User: The target is a thioredoxin-dependent peroxiredoxin from Anaerolineae.

Target sequence: MLVPQAGQAAPDFEVLADNGETVKLSDFKGKRVVLYFYPKADTPGCTIQSCAFRDNYSEFATKNAIILGASPDTVEEQAAFKVKYNLPFILLADHERKIAEAYGVWQTYTSERDGQQIERTGIRRSSFIIDENGIITGVFIGVDPANNSQEMLQNL

Starting minibinder: LPEYAREIIEEFRRRMRERKGEEKQEFAVETLRRLYRAMRENGASDEELRKMFEEFEDITEEEMRQ

Here is the predicted structure of the unmutated complex.
Amino acid sequence: MLVPQAGQAAPDFEVLADNGETVKLSDFKGKRVVLYFYPKADTPGCTIQSCAFRDNYSEFATKNAIILGASPDTVEEQAAFKVKYNLPFILLADHERKIAEAYGVWQTYTSERDGQQIERTGIRRSSFIIDENGIITGVFIGVDPANNSQEMLQNL
Amino acid sequence: LPEYAREIIEEFRRRMRERKGEEKQEFAVETLRRLYRAMRENGASDEELRKMFEEFEDITEEEMRQ
């Protein structure tokens, strides 16, 4: 699947969240949505990324924005991650990668380690800004997890 | 990676073997924050930081399996 572009309708989804309840993107019409993708709950980079969103959470509310996190983790893994770090936003359990594929962020890409090119397949850390009408207004592929929350605030 | 970052990572590998479970995860997060701050303070490029995040996650996964 290709990465959707700014100006396009954000692909809808229907998945279980950290609390075991079904969540649809369309449930949030009327709010801006920051949808961020991370490879695996409770890893160092994903933790830093998610904690930064938590620490800045009130600023998103001032911009009429909510935060949704997505990864191929199970409901149980997302719930544990949320509790461990006191994350105040919804974590989507995309264990079948349906959301990641619809948003084009399940990728094979090249990176470098010790001067050699290597291939990686998995979630490319990415974030999307979706407006109150469900239209994508920002697309951010390959984000810096430590700076992602500030980058989102700057673009809301 | 610059030498100061490699030194932090080598100490991390050593110290991870003394830890278990949740202590490993907490130490890894703490170490990554130190790496990020150190690299930012030394003027690392966005590309260098991205490579560090990818490499550190690989290393952490290796150490968690031991």
């Amino acid at each position: 699947m290709l990465v959707p572009q700014a100006g396009q309708a954000a692909p809808d989804f229907e998945v279980l969240a950290d609390n075991g309840e079904t969540v649809k993107l369309s449930d949030f019409k009327g709010k801006r949505v920051v949808l961020y993708f991370y490879p695996k709950a409770d890893t160092p980079g994903c933790t830093i990324q998610s904690c930064a969103f938590r620490d800045n959470y009130s600023e998103f509310a001032t911009k009429n924005a909510i935060i949704l996190g997505a990864s191929p983790d199970t409901v149980e893994e997302q719930a544990a991650f949320k509790v461990k770090y006191n994350l105040p936003f919804i974590l989507l359990a995309d264990h079948e990668r349906k959301i990641a594929e619809a948003y084009g962020v399940w990728q094979t890409y090249t990176s470098e380690r010790d001067g050699q090119q290597i291939e990686r397949t998995g979630i490319r850390r990415s974030s999307f800004i979706i407006d109150e009408n469900g239209i994508i207004t920002g697309v951010f592929i390959g984000v810096d997890p430590a700076n992602n929350s500030q980058e989102m605030l700057q673009n809301l | 990676l610059p030498e100061y970052a490699r030194e932090i990572i080598e100490e991390f590998r050593r110290r991870m073997r003394e830890r278990k479970g949740e202590e490993k995860q907490e130490f890894a997060v703490e170490t990554l924050r130190r790496l990020y701050r150190a690299m930012r303070e030394n003027g690392a490029s966005d590309e260098e930081l991205r490579k560090m995040f990818e490499e550190f996650e690989d290393i952490t996964e290796e150490e968690m399996r031991q």

Model: All structures and changes in binding described here come from prediction, not measurement.

User: What happens with E54P and F56Q in the binder's third helix?

Model: Predicted affinity is far lower, so the starting design remains the current lead. Binder E54 originally forms a hydrogen bond with target S111 and a salt bridge with R120, while F56 rests on target P44. The mutant has no reliable bound arrangement. Proline may disrupt the helix and glutamine offers less hydrophobic surface, but their effects cannot be separated.

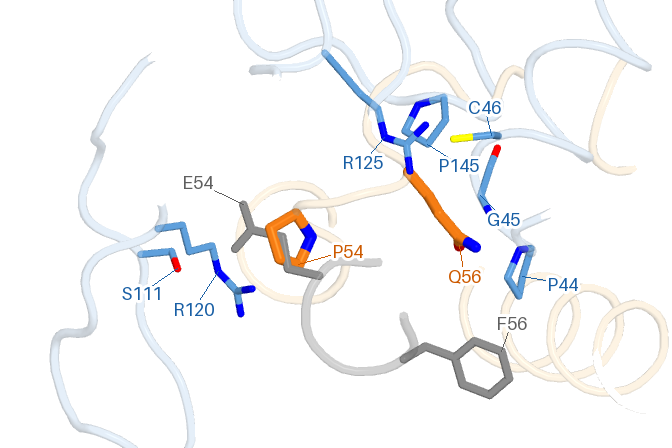
E54P and F56Q overlaid on the earlier pose near target P44, S111 and R120, with old side chains gray, new ones orange and target residues blue. Dashes in these pictures mark polar contacts in a single prediction; only those that persist from model to model count as bonds in the text.

User: And V29P with E57K?

Model: This pair is predicted to be severely damaging, and no convincing complex emerges. In the current lead, V29 in helix 2 lies against target P44 and T47, and E57 in helix 3 pairs with target R125. Proline could kink helix 2, while lysine would put a positive charge beside an arginine.

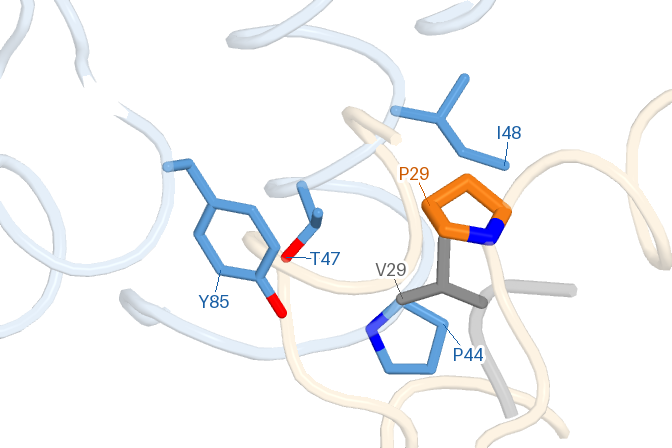
V29P overlaid on the earlier pose, with target P44, T47, I48 and Y85.

User: How about E22M and E54K?

Model: The mutant is expected to be a much weaker binder, and its placement is uncertain. Binder E22, in helix 2, only grazes target K84, whereas E54 has a salt bridge with target R120. Reversing that charge is the likelier cause, though both mutations come together.

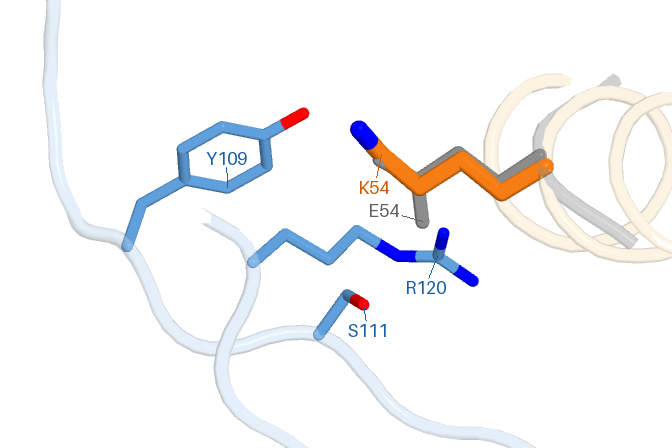
E54K overlaid on the earlier pose, with target Y109, S111 and R120.

User: What do D46E and D58Q do in helix 3?

Model: The modelled interface improves, and this mutant becomes the current lead. Binder position 58 trades salt bridges with target R113 and R120 for a hydrogen bond to S111 and packing against R113 and I118. The longer, neutral glutamine may fit this strand surface better. E46 reaches toward target D144, a like charge, where D46 had no lasting contact. Binder F53 also gains packing on target G45 and R125, although E54 loses its hydrogen bond to S111 and F56 leaves P44.

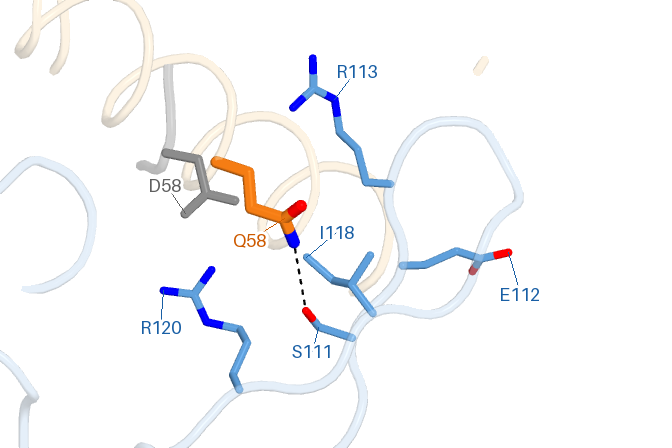
D58Q with target S111, E112, R113, I118 and R120.

User: What about R33L with I59F?

Model: The combination is computed to be highly unfavorable, with no dependable binding position. Binder R33 in helix 2 lies against target I48, and I59 in helix 3 just brushes target R113. Leucine would seem a reasonable neighbor for isoleucine, so these contacts do not explain the loss.

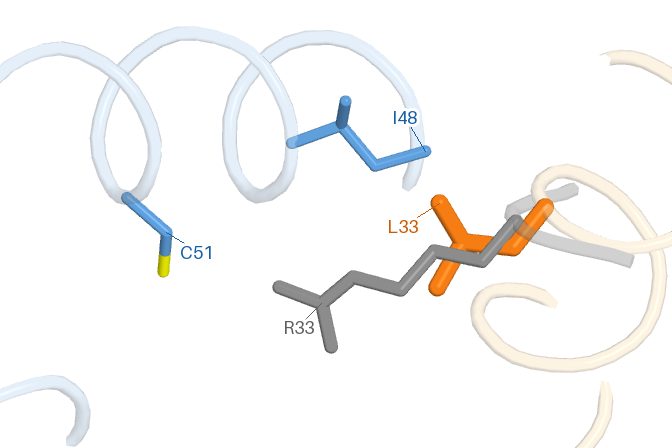
R33L with target I48 and C51.

User: Suppose the binder's neighboring residues trade places, as F53E and E54F?

Model: The modelled interface deteriorates sharply. Binder F53 sits against target G45, R125 and P145, while glutamate there keeps only a salt bridge to R125. F54 packs against target Y109 and S111 but cannot make E54's hydrogen bond to the E112 backbone. Binder Y36 also loses its hydrogen bond to target D144. The new contacts apparently do not replace the buried ring and lost polar bonds.

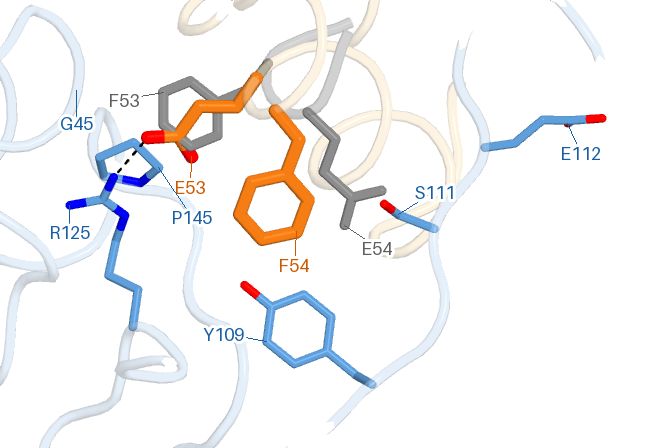
F53E and E54F with target G45, Y109, S111, E112, R125 and P145.

User: How do K51R and E62T fare?

Model: Predicted affinity is lower. Both helix 3 positions give up salt bridges: K51 pairs with target E112, which R51 hardly reaches, and E62 pairs with target R113, whereas T62 has no steady partner. Keeping a charge, as K51R does, need not preserve the geometry of an ion pair.

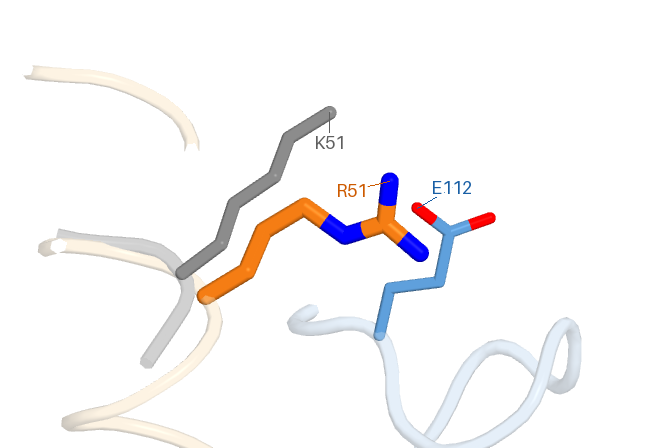
K51R with target E112.

User: What does R13F do in helix 1?

Model: It is predicted to be very damaging, leaving no trustworthy complex. Binder R13 sits near the like-charged target R113, so removing its charge might look helpful. The contacts do not account for the result; the arginine may instead support the binder's own fold.

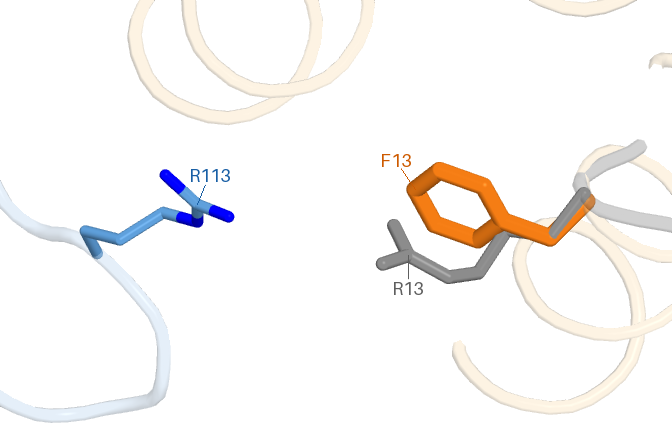
R13F with target R113.

User: And E54K by itself?

Model: This mutant is expected to bind far more weakly and has no well-defined pose. In the current lead, binder E54 touches target S111 and accepts a hydrogen bond from the E112 backbone. Lysine cannot accept that bond and brings positive charge to an arginine-rich region. This mutation could therefore explain the earlier loss with E22M and E54K.

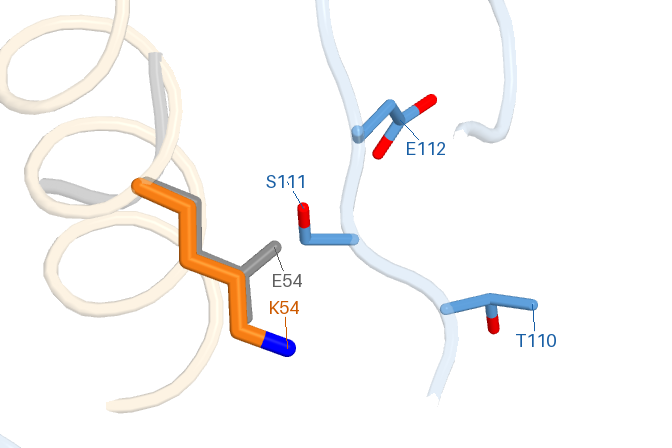
E54K overlaid on the earlier pose, with target T110, S111 and E112.

User: What is the effect of E61W?

Model: It is computed to be strongly unfavorable, and the binder can no longer be placed with confidence. E61, late in helix 3, forms a salt bridge with target R120. Tryptophan removes the charge and adds bulk that may not fit there.

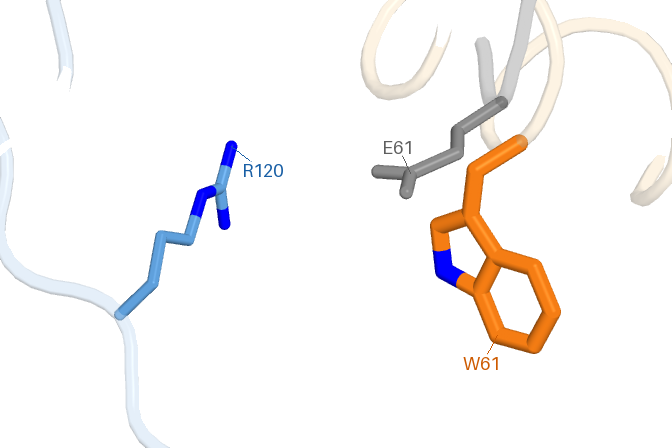
E61W with target R120.

User: And tryptophan one position earlier, T60W?

Model: Predicted affinity is higher, and T60W joins the current lead. Both side chains rest on target P44, but the broad indole plausibly covers the proline ring better. Elsewhere, binder Q25 gains a hydrogen bond to target D42 and E46 meets target N147. The gain comes despite binder Y36 losing contact with target D144 and F53 with G45.

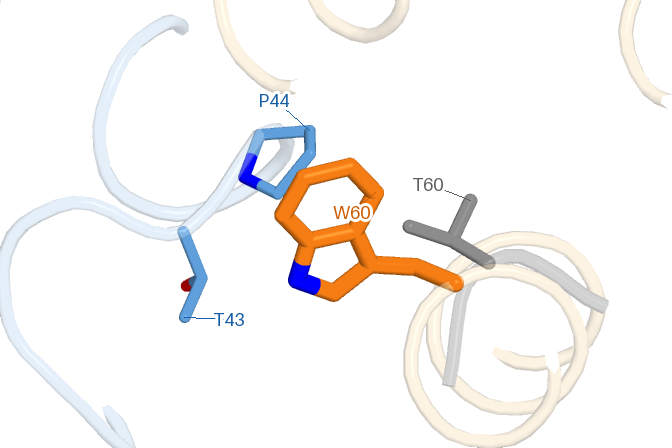
T60W with target T43 and P44.

User: What happens with Y36F in helix 2 and E61Q in helix 3?

Model: The mutant is expected to be a much weaker binder. Y36 touches target A146, and F36 extends that packing to D144 and P145, but Q61 loses the salt bridge to target R120. A new bridge from binder R40 to target D144 does not compensate. Together with E61W, this suggests that the charge at position 61 matters, although the missing tyrosine hydroxyl may contribute.

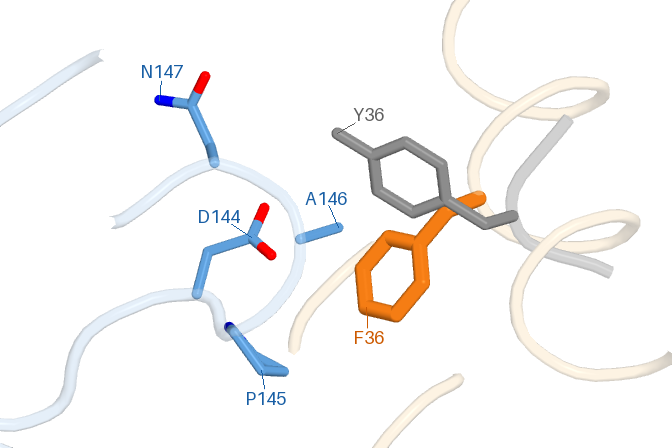
Y36F with target D144, P145, A146 and N147.

User: How does R6N compare?

Model: The modelled interface deteriorates greatly. R6 in helix 1 forms a salt bridge with target D114, and the short, neutral asparagine has no stable contact. Binder E54, E55 and Q58 also lose hydrogen bonds to target S111 and the backbones of D114 and E112, respectively. R6 may thus help hold this stretch of the target against helix 3.

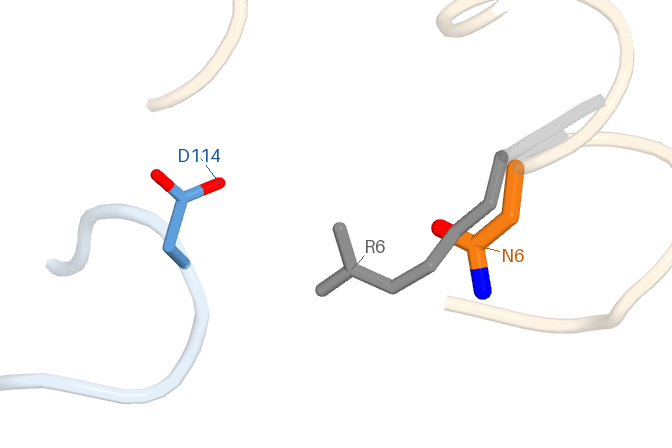
R6N with target D114.

User: What about Q25K with E57D?

Model: The pair is predicted to be advantageous, and both mutations enter the current lead. Q25 in helix 2 hydrogen-bonds to target D42 and K84. K25 keeps the bond to the D42 backbone, adds a salt bridge to its side chain, hydrogen-bonds to T47 and Y85, and lies along T43, P44 and T47. This oxygen-rich site seems to suit lysine despite the nearby target K84.

Binder D57 retains the bridge to target R125, while Y36 regains target D144 and F53 regains G45. The contacts point toward K25, but neither mutation is tested alone.

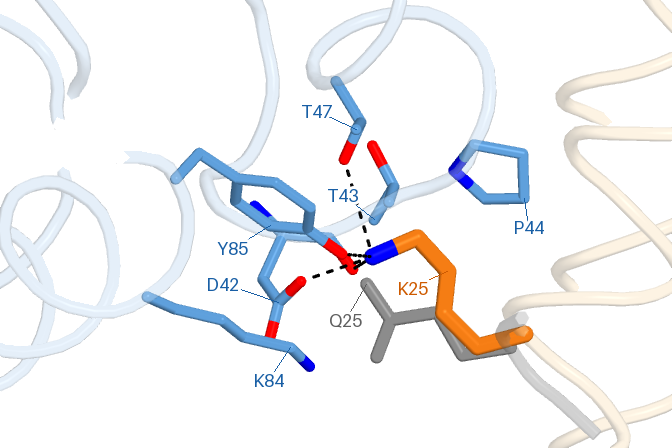
Q25K with target D42, T43, P44, T47, K84 and Y85.

User: And Y36R with E54N?

Model: Predicted affinity is much lower. Binder R36 turns the tyrosine's hydrogen bond with target D144 into a salt bridge and still touches A146. N54, however, only skims target Y109, whereas E54 bonds to S111 and pairs with R124. Binder E46 and R50 also lose packing. Losing the glutamate is a plausible cause, though losing the aromatic ring could matter too.

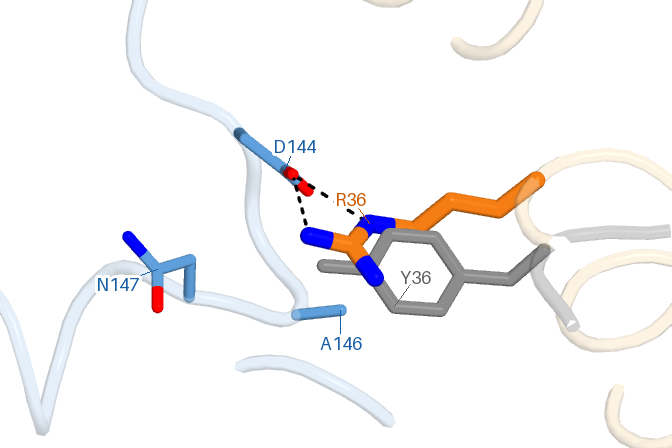
Y36R with target D144, A146 and N147.

User: What if position 46 returns to aspartate, E46D?

Model: That is computed to be unfavorable. Binder E46 packs against target D144 and N147, while the shorter D46 loses this packing and remains near the negative charge of D144. The extra methylene appears useful, which suggests that D46E contributed to the earlier gain.

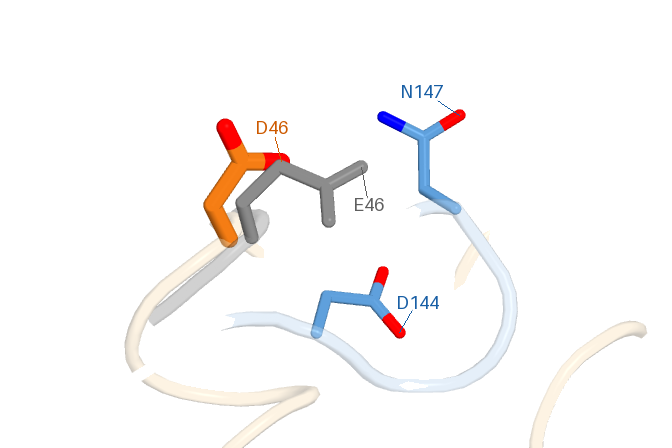
E46D with target D144 and N147.

User: How do E22W and K25H fare in helix 2?

Model: They are predicted to be highly damaging together. Binder E22 has a salt bridge with target K84, while W22 finds no steady contact. H25 preserves hydrogen bonds to target D42, T47 and Y85 and packs extensively, but lacks lysine's salt bridge to D42. Binder Y36 also loses target D144. The two lost ion pairs may outweigh the retained packing.

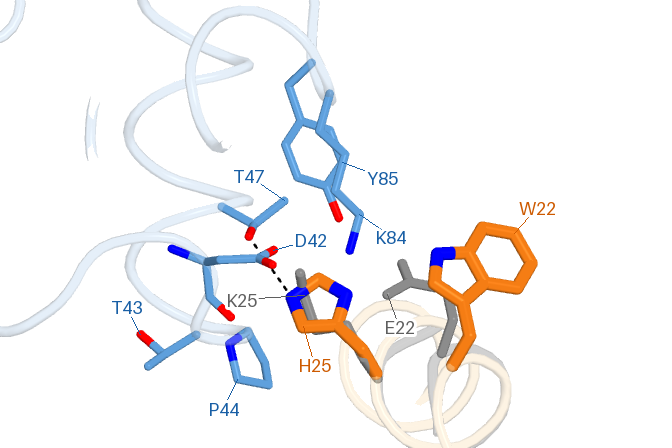
E22W and K25H with target D42, T43, P44, T47, K84 and Y85.

User: What does V29Q do?

Model: The mutant is expected to be a weaker binder. V29 nestles against target P44, T47 and I48, whereas glutamine touches only P44 and T47. Binder K25 loses packing on target T47, and F53 on G45. A compact hydrophobic side chain probably suits this patch better than a flexible polar one.

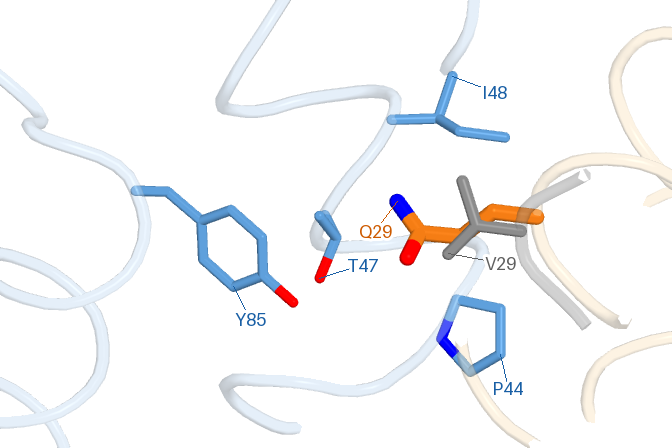
V29Q with target P44, T47, I48 and Y85.

User: And Y36K with E46D?

Model: The modelled interface deteriorates markedly. Binder K36 forms a salt bridge with target D144 in place of tyrosine's hydrogen bond and packing there, and D46 has no persistent contact. Binder R33, R50 and F53 lose contacts with target I48, G142 and G45, respectively. Because E46D alone has a smaller predicted cost, Y36K probably adds to the damage, perhaps by removing the ring.

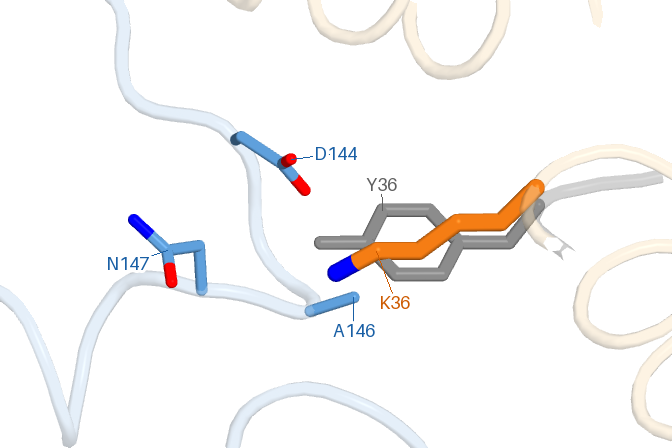
Y36K with target D144, A146 and N147.

User: Which design comes out best overall?

Model: The current lead, carrying Q25K, D46E, E57D, D58Q and T60W. Its predicted affinity is far higher than that of the starting design, and its interface is modelled with confidence.

Final sequence: LPEYAREIIEEFRRRMRERKGEEKKEFAVETLRRLYRAMRENGASEEELRKMFEEFDQIWEEEMRQ

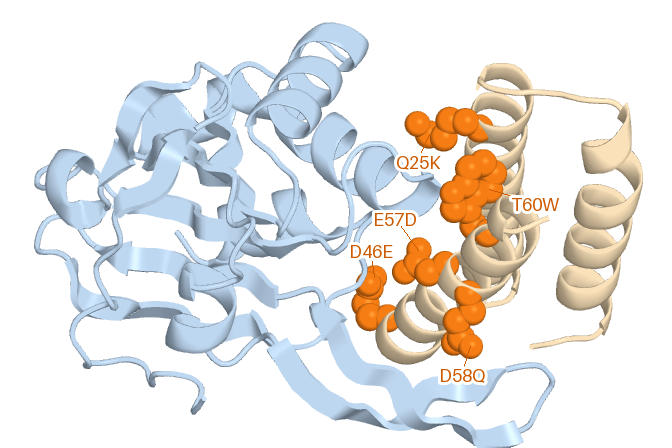
The final complex, with the target pale blue, the binder pale orange and side chains that differ from the start as orange spheres.

User: What does this target want from a binder?

Model: The predictions favor hydrophobic cover around target P44 and I48, supplied by binder A28, V29, L32, F53, F56 and W60. Position 29 does best with compact valine, and position 60 benefits from a large aromatic ring. Beside target P145 and A146, they favor keeping F53 and Y36, with E46 long enough to reach N147.

Around that center, they favor matched charges: binder K25 with target D42, R6 with D114 and E22 with K84. Acidic residues at binder positions 54, 57, 61 and 62 meet target R124, R125, R120 and R113, respectively, while neutral Q58 hydrogen-bonds to target S111 and the E112 backbone. Several of these preferences rest on paired mutations and are less certain individually.

The predictions argue against proline in the contacting helices, removing the acids at 54 or 61, and replacing R6 or R13. They also discourage trading the rings at 36 or 53 for charged side chains, since every such mutant has much lower predicted affinity despite its new salt bridge.